User: How can a minibinder grip a helical surface where greasy side chains lie among charged ones? The target is a heme oxygenase from Cytophagaceae.

Target sequence: MLLDKIKQQTAENHAAMENSNLMKPVMNRELNLESYRKILIKFYGFFQPLENSIHRFTDILNYLPDLETRRKSSTIKEDLQRLGYKSEINLCTDLPEITTSSQAMGCLYVMEGSTLGGRMISRIIKESLLIEMDSGVSFFSGYGEETGKKWKLFCEALKEYSLAANDDNTIINAANETFIKFKNWVESEPNDL

Starting binder: MIGIFFVLFLIHLTFSPDDWEEFFREFDREDDDDDDDGMSSDDDIRMILRIFRRILRRRRRRR

Computed backbone of the complex, before any changes:
Amino acid sequence: MLLDKIKQQTAENHAAMENSNLMKPVMNRELNLESYRKILIKFYGFFQPLENSIHRFTDILNYLPDLETRRKSSTIKEDLQRLGYKSEINLCTDLPEITTSSQAMGCLYVMEGSTLGGRMISRIIKESLLIEMDSGVSFFSGYGEETGKKWKLFCEALKEYSLAANDDNTIINAANETFIKFKNWVESEPNDL
Amino acid sequence: MIGIFFVLFLIHLTFSPDDWEEFFREFDREDDDDDDDGMSSDDDIRMILRIFRRILRRRRRRR
């Protein structure tokens, strides 16, 4: 079944992304406003163009009709603005290839899966920065109390897509490419050019 | 360094979507109890492991 295979076959790249230097201040409780803004800037630079590429594939809506209500990269920019950052944000150009809806679903698996860890990260951010409510933490807070339900609905959609498309290797490869390219992006220095 | 991401990753490998839904119900209850002060990372890990063990025990009973 795809859901078990994708978890197992993306595990190494998932762990590698989570161990990135960008996220260490969160883990070490050494997060300050500067390091938190860096996290948001890097996340926006990757999630925004990836989101745009995914949303071109409107046949996803046959399986996930609530896509428009799901977490948006614009939330990252809103969080940055609330934290006093209004400068331009560099966008990643070395993105996963998305030329089919199977590739889009694989990338979306990573984006939606990140909401699970985001709930814990949002707690750490609030504690470290003494941010009350979700001001400046909207992206990582994700779906709040709906996080489990949104993930379950996504997994049902992915399972239905898998049965109809019979293209599981493409989905898994796209998910792995997302983890790999995201890690490369967060580990890169800002490009002056 | 062993931290919260390693624990969440182990949980991710083990949990079905139903397990995740149950996890966040429990997490939301315990998170409300822990909002009072600046807690250590050890408290976060202990809470998550407590919930994880609770869910695994329920899974074994349901089979």
């Amino acid at each position: 079944m795809l859901l078990d295979k994708i978890k197992q076959q993306t595990a190494e790249n998932h762990a590698a992304m989570e161990n990135s230097n960008l996220m260490k201040p969160v883990m070490n409780r050494e997060l300050n406003l500067e390091s938190y803004r860096k996290i948001l800037i890097k996340f926006y630079g990757f999630f925004q163009p990836l989101e745009n590429s995914i949303h071109r594939f409107t046949d996803i809506l046959n399986y996930l009709p609530d896509l428009e209500t799901r977490r948006k990269s614009s939330t990252i920019k809103e969080d940055l603005q609330r934290l006093g950052y209004k400068s331009e944000i560099n966008l990643c150009t070395d993105l996963p290839e998305i030329t089919t809806s199977s590739q889009a679903m694989g990338c979306l698996y990573v984006m939606e899966g990140s909401t699970l860890g985001g709930r814990m990260i949002s707690r750490i951010i609030k504690e470290s920065l003494l941010i009350e409510m979700d001001s400046g933490v909207s992206f990582f807070s994700g779906y709040g109390e709906e996080t489990g339900k949104k993930w379950k609905l996504f997994c049902e959609a992915l399972k239905e897509y898998s049965l109809a498309a019979n293209d599981d290797n493409t989905i898994i490869n796209a998910a792995n490419e997302t983890f790999i390219k995201f890690k490369n992006w967060v580990e890169s220095e800002p490009n002056d050019l | 360094m062993i931290g919260i991401f390693f624990v969440l990753f182990l949980i991710h490998l083990t949990f079905s979507p139903d397990d995740w839904e149950e996890f966040f119900r429990e997490f939301d209850r315990e998170d409300d109890d822990d909002d009072d002060d600046g807690m250590s990372s050890d408290d976060d890990i202990r809470m998550i492991l407590r919930i994880f063990r609770r869910i695994l025990r329920r899974r074994r009973r349901r089979r």

Advisor: It has to cover nonpolar patches without stranding charges away from water or a partner. All structures and binding outcomes here are computed rather than measured. Each round mutates the binder and is compared with the baseline, the best design so far.

User: Binder Leu13 grazes target Lys7 and Ala11, and Asp28 forms a salt bridge with target Arg119. Does Leu13Gln/Asp28Glu make it bind better?

Advisor: Yes, predicted binding goes up, making this the baseline. Gln13 still only grazes. The longer Glu28 keeps the bridge and reaches target Glu145, which may help.

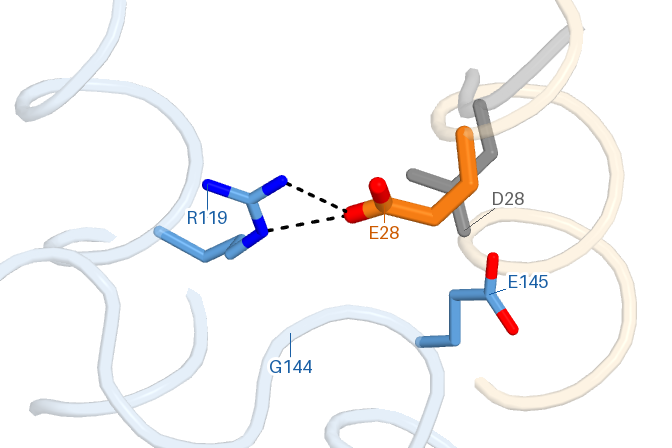
Asp28Glu near target Arg119 and Glu145, with the old side chain gray, the new one orange and target residues blue. Each close-up shows one of several predicted models, with close polar atoms joined by dashes; some don't hold up in repeat predictions, and the text doesn't count them.

User: In the binder's second helix, Glu21 pairs with target Lys152, Phe24 lies against target Leu116, Arg119 and Met120, and Glu28 bridges to Arg119. In the third, Met47 touches target Arg123. Does Glu21Ser/Phe24Tyr/Glu28Tyr/Met47Glu weaken the interaction?

Advisor: Yes, the predicted interaction weakens greatly, and no reliable pose emerges. Removing two salt bridges while adding a hydroxyl at a greasy patch may be too much.

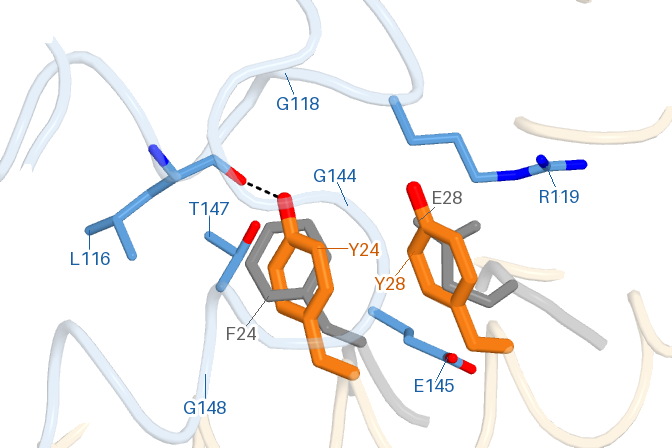
Phe24Tyr and Glu28Tyr near target Leu116, Arg119 and Glu145.

User: Binder Trp20 covers target Leu116, Met120 and Trp151, while Glu28 meets target Arg119 and Glu145. Is binding lost with Trp20Met/Glu28Asp?

Advisor: No, it's predicted to be preserved, and the baseline stays. Met20 keeps Leu116 and Trp151, and Asp28 keeps the bridge, which apparently suffices.

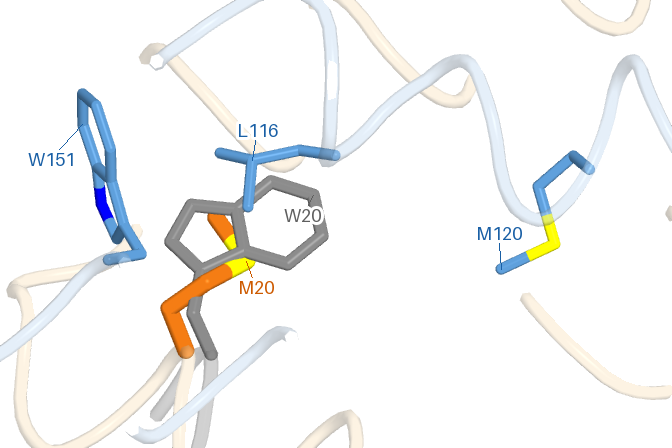
Trp20Met beside target Leu116, Met120 and Trp151.

User: Binder Phe27 rests on target Arg119 and Met120, next to Glu28's bridge. Does Phe27Glu/Glu28Trp improve complementarity?

Advisor: No, modelled binding worsens, with no dependable pose. The swap plausibly puts charge where a ring fitted and a ring where charge fitted.

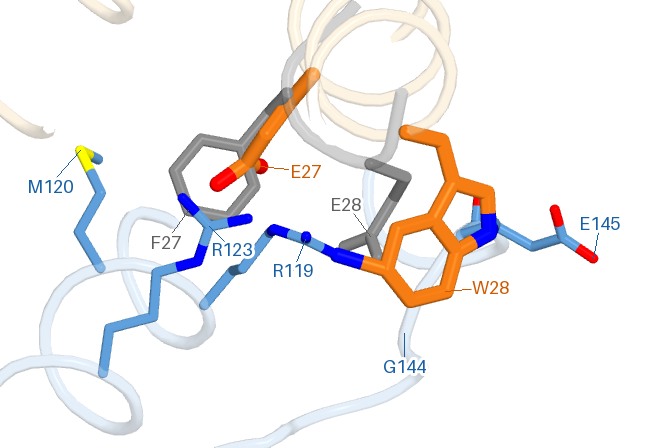
Phe27Glu/Glu28Trp near target Arg119, Met120 and Glu145.

User: Besides Phe27 and Glu28 at target Arg119, the binder has Asp31, without a steady partner, and third-helix Asp44, pairing with target Arg29 and Arg123 but near Glu127. How does binding shift with Phe27Tyr/Glu28Asp/Asp31Leu/Asp44Tyr?

Advisor: It shifts upward in the prediction, and all four enter the baseline. Tyr27 and Asp28 preserve their predecessors' contacts, and Leu31 brushes Arg123. Tyr44 lies against target Met120, Arg123 and Ile124 and hydrogen-bonds to Met120's backbone, while binder Asp42 picks up Arg29. Tyr44 is a plausible contributor, though it isn't tested alone.

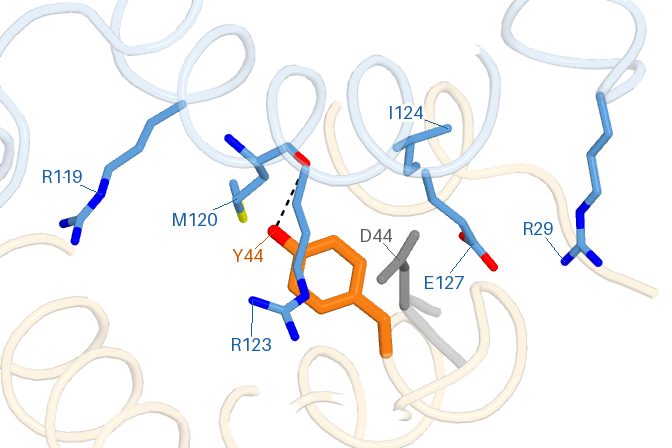
Asp44Tyr among target Arg29, Met120, Arg123, Ile124 and Glu127.

User: Binder Leu8, in the first helix, sits against target Gly117, Met120 and Ile121, and Tyr44 also covers Met120. True or false: Leu8Trp/Tyr44Glu would cost some binding.

Advisor: True, a great deal of predicted binding is lost. Glu44 bridges to target Arg123 but gives up Met120, Ile124 and the backbone hydrogen bond. Trp8 trades Ile121 for Leu116, and its bulk may displace the helix, since binder Phe5 loses contacts too.

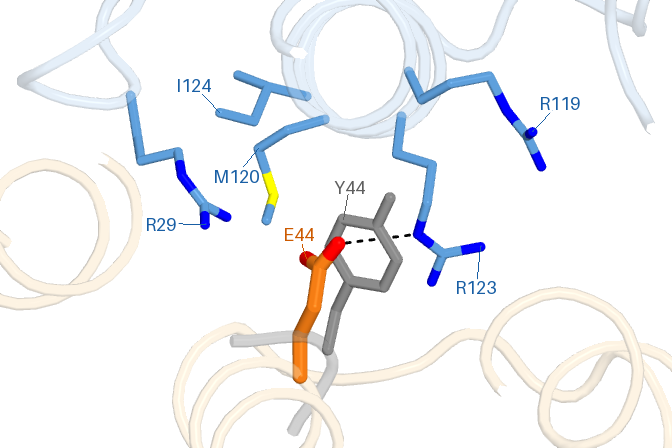
Tyr44Glu near target Met120, Arg123 and Ile124.

User: The binder's terminal Met1 touches target Arg29, and second-helix Asp18 pairs with target Lys152. Does Met1Asn/Asp18Gln make it bind better?

Advisor: No, it's predicted to bind worse. Neither replacement finds a steady partner, and neutral glutamine cannot supply the lost charge attraction.

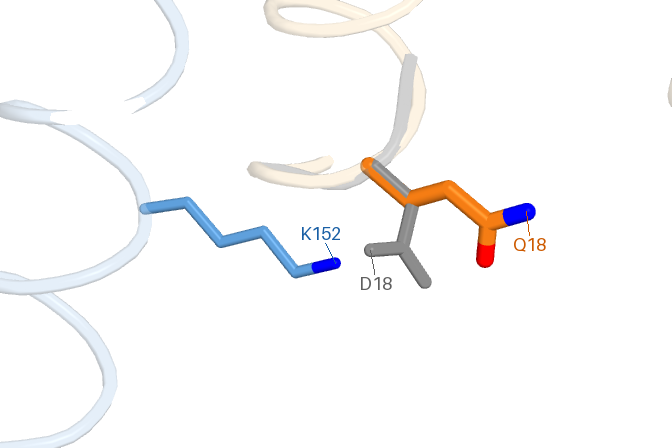
Asp18Gln near target Lys152.

User: Binder Tyr27 leans on target Arg119 and Met120, and loop residue Asp37 skims target Arg123. Does Tyr27Lys/Asp37Glu weaken the interaction?

Advisor: Yes, the modelled interaction weakens sharply. Glu37 has no lasting contact, and Lys27 loses the ring's packing while placing a positive charge beside Arg119, probably causing repulsion.

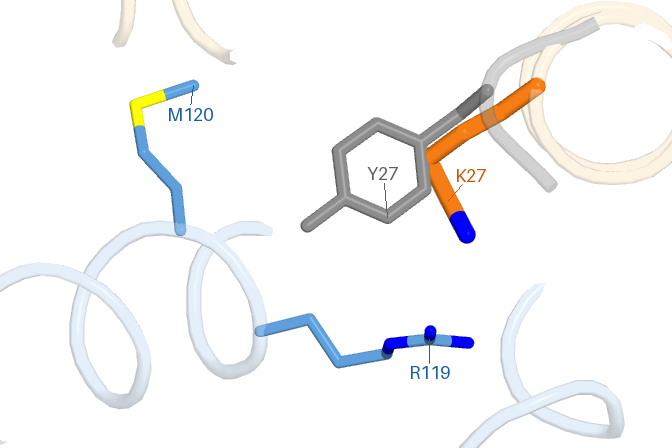
Tyr27Lys beside target Arg119 and Met120.

User: Binder Pro17 starts the second helix against target Lys152 and Cys155, and Tyr44 hydrogen-bonds to target Met120. Is binding lost with Pro17Ala/Tyr44Trp?

Advisor: Yes, predicted binding declines. Ala17 retains only Cys155. Trp44 covers the same residues as tyrosine but lacks the hydrogen bond, suggesting that a ring alone may not suffice.

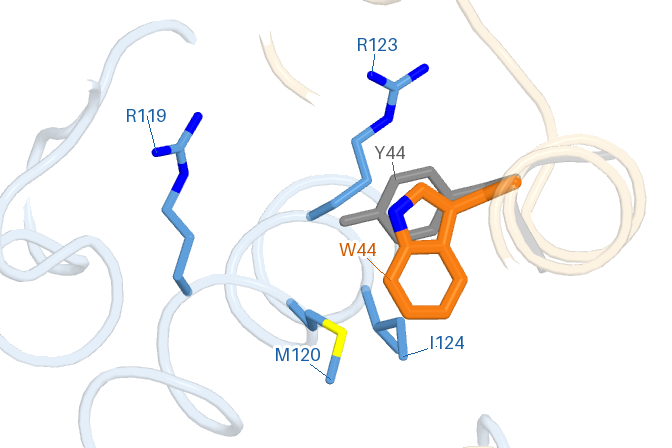
Tyr44Trp against target Met120, Arg123 and Ile124.

User: Binder Phe9 spans target Ala11, His14 and Ala15, and Tyr27 covers target Arg119 and Met120. Does Phe9Tyr/Tyr27Glu improve complementarity?

Advisor: No, computed binding worsens. Tyr9 keeps only Ala15, and Glu27 gains a bridge to Arg119 but leaves Met120. With both charges now tried, position 27 seems to prefer a ring.

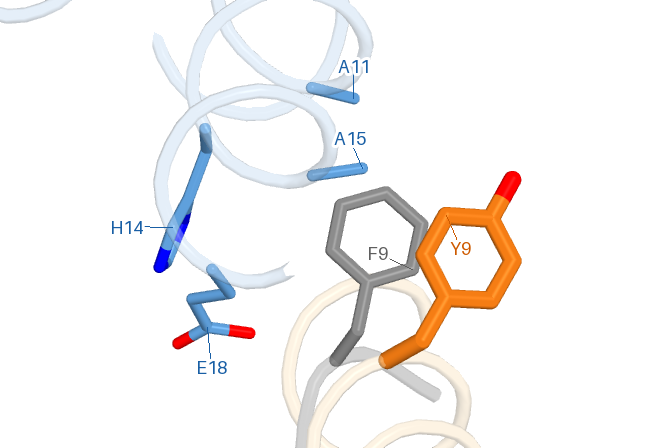
Phe9Tyr near target Ala11, His14 and Ala15.

User: Binder Glu21 pairs with target Lys152, and Phe24 nestles among target Leu116, Arg119, Met120 and Thr147. How does binding shift with Glu21Tyr/Phe24Pro?

Advisor: It shifts far downward in the prediction, leaving no trustworthy pose. Proline removes a central ring and probably distorts the helix, so Tyr21 is hard to judge.

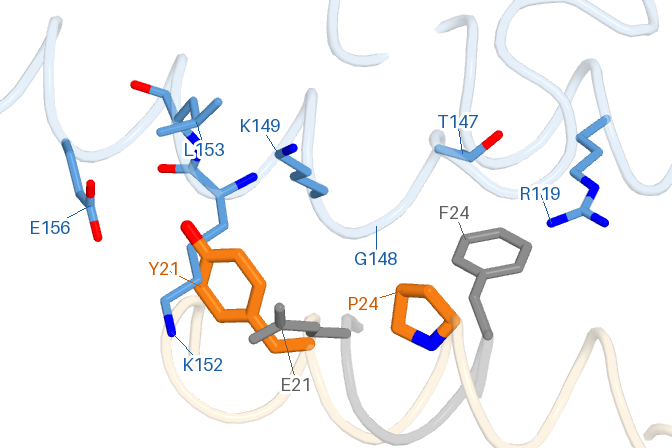
Glu21Tyr/Phe24Pro laid onto the baseline's pose, near target Arg119, Thr147 and Lys152.

User: Binder His12 touches target His14, and Trp20 covers target Leu116, Met120 and Trp151. True or false: His12Gln/Trp20Met would cost some binding.

Advisor: False; predicted binding is retained, and the baseline stands. Gln12 makes only glancing contacts. Met20 again holds Leu116 and Trp151, so a flexible nonpolar chain seems adequate there.

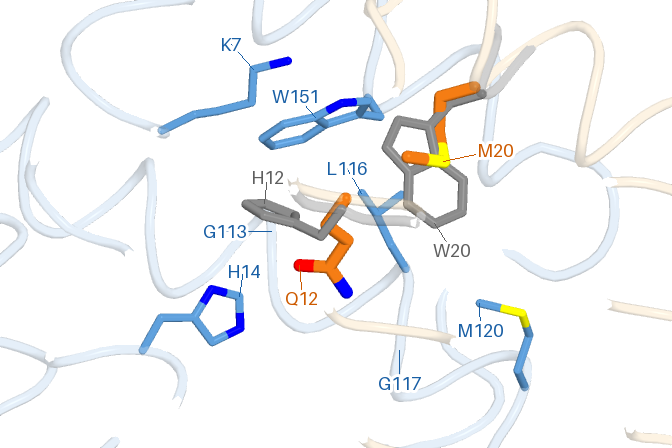
His12Gln/Trp20Met near target His14, Leu116 and Trp151.

User: Binder Phe5 contacts target Met23, Val26, Met27 and Ile121, and Phe24 sits by target Leu116 and Met120. Does Phe5Ile/Phe24Tyr make it bind better?

Advisor: No, it's predicted to bind much worse. Ile5 reaches only target Glu18 and Met27. Tyr24 hydrogen-bonds to Leu116's backbone but loses Met120, as does binder Tyr27. One hydrogen bond seemingly cannot repay so much nonpolar contact.

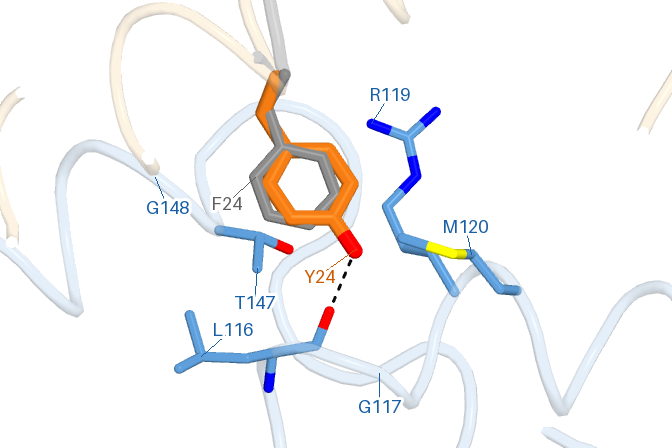
Phe24Tyr among target Leu116, Arg119, Met120 and Thr147.

User: Binder Leu8 meets target Gly117, Met120 and Ile121, and His12 rests on target His14. Does Leu8Ile/His12Glu weaken the interaction?

Advisor: No, the predicted interaction tightens, and both join the baseline. Ile8 keeps the same partners. Glu12 adds a hydrogen bond to His14, which may outweigh having target Glu18's like charge nearby.

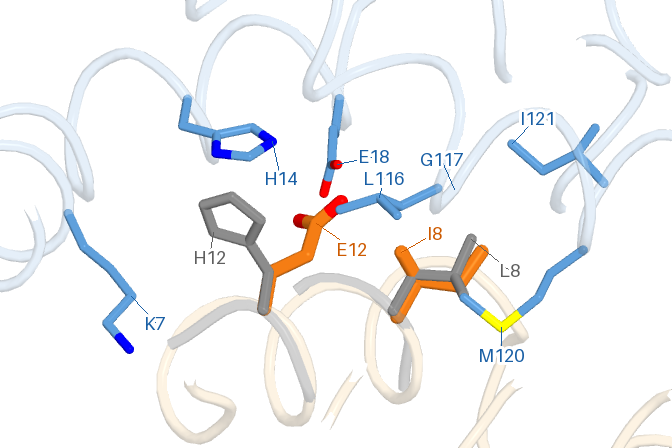
Leu8Ile/His12Glu near target His14, Glu18, Gly117, Met120 and Ile121.

User: Binder Phe5 fills the patch around target Met23 and Val26, and Asp28 bridges to target Arg119. Is binding lost with Phe5Met/Asp28Ser?

Advisor: Yes, modelled binding declines. Met5 misses both Met23 and Val26, as isoleucine does, and Ser28 can't form the bridge. Either loss could be responsible.

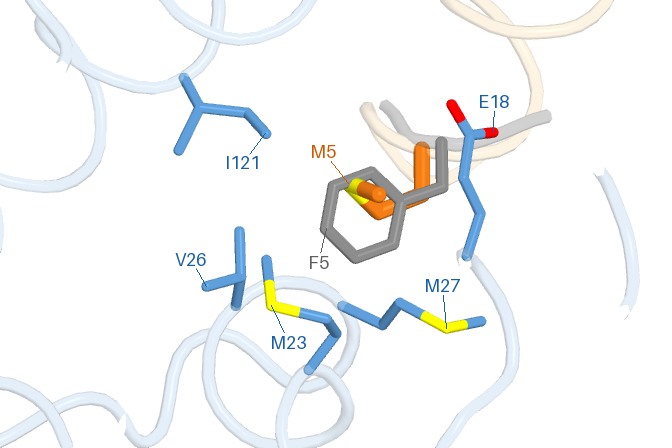
Phe5Met near target Met23, Val26, Met27 and Ile121.

User: Binder Glu12 hydrogen-bonds to target His14, and Thr14 brushes target Lys7. Does Glu12Asp/Thr14Leu improve complementarity?

Advisor: No, predicted binding worsens. Leu14 finds no steady partner. Asp12 makes a backbone hydrogen bond to Lys7 but loses His14, perhaps because it is too short.

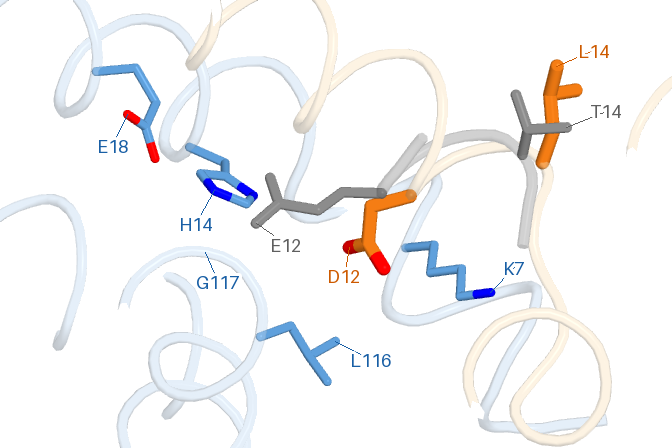
Glu12Asp/Thr14Leu near target Lys7, His14 and Glu18.

User: Binder Gly3, in the opening loop, has no stable contact, while Glu21 touches target Gly148 and pairs with Lys152. How does binding shift with Gly3Asn/Glu21Val?

Advisor: It shifts upward in the prediction, giving a new baseline. Asn3 touches target Met27, and binder Ile2 gains a backbone hydrogen bond to target Arg29. Val21 lies against Gly148 and Lys152. Its lost bridge may be dispensable because binder Asp18 still pairs with that lysine.

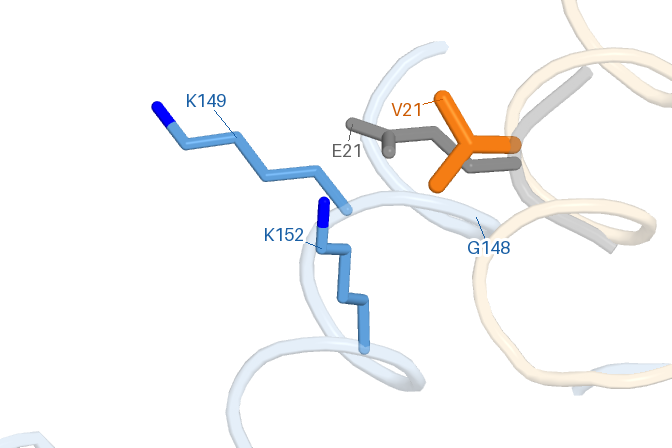
Glu21Val beside target Gly148, Lys149 and Lys152.

User: Which design is best overall?

Advisor: That last one, predicted to bind far better than the start, with a confidently modelled interface. It carries Gly3Asn/Leu8Ile/His12Glu/Leu13Gln/Glu21Val/Phe27Tyr/Asp31Leu/Asp44Tyr, with position 28 back at aspartate.

Final binder: MINIFFVIFLIEQTFSPDDWVEFFREYDRELDDDDDDGMSSDDYIRMILRIFRRILRRRRRRR

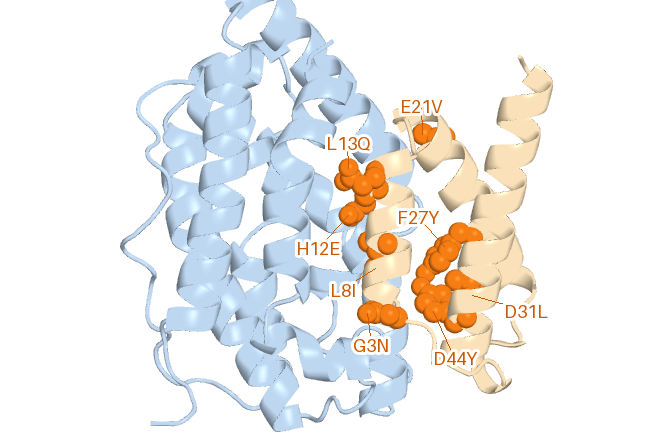
The final complex, target pale blue and binder pale orange, with side chains that differ from the start as orange spheres.

User: What does this target want from a binder?

Advisor: Mutations come in groups, so individual preferences are inferences. The predictions favor a nonpolar core around target Leu116, Met120 and Ile121, flanked by phenylalanines at binder positions 5 and 9. That core takes isoleucine or leucine at 8, tryptophan or methionine at 20, phenylalanine at 24, an aromatic ring at 27, and tyrosine at 44 for packing plus a backbone hydrogen bond.

Around it, they favor binder Glu12 for target His14 and acids at binder 18, 28 and 42 for target Lys152, Arg119 and Arg29, respectively. They disfavor smaller side chains at 5, tryptophan at 8, tyrosine or proline at 24, either charge at 27, and trading Tyr44's packing for a salt bridge.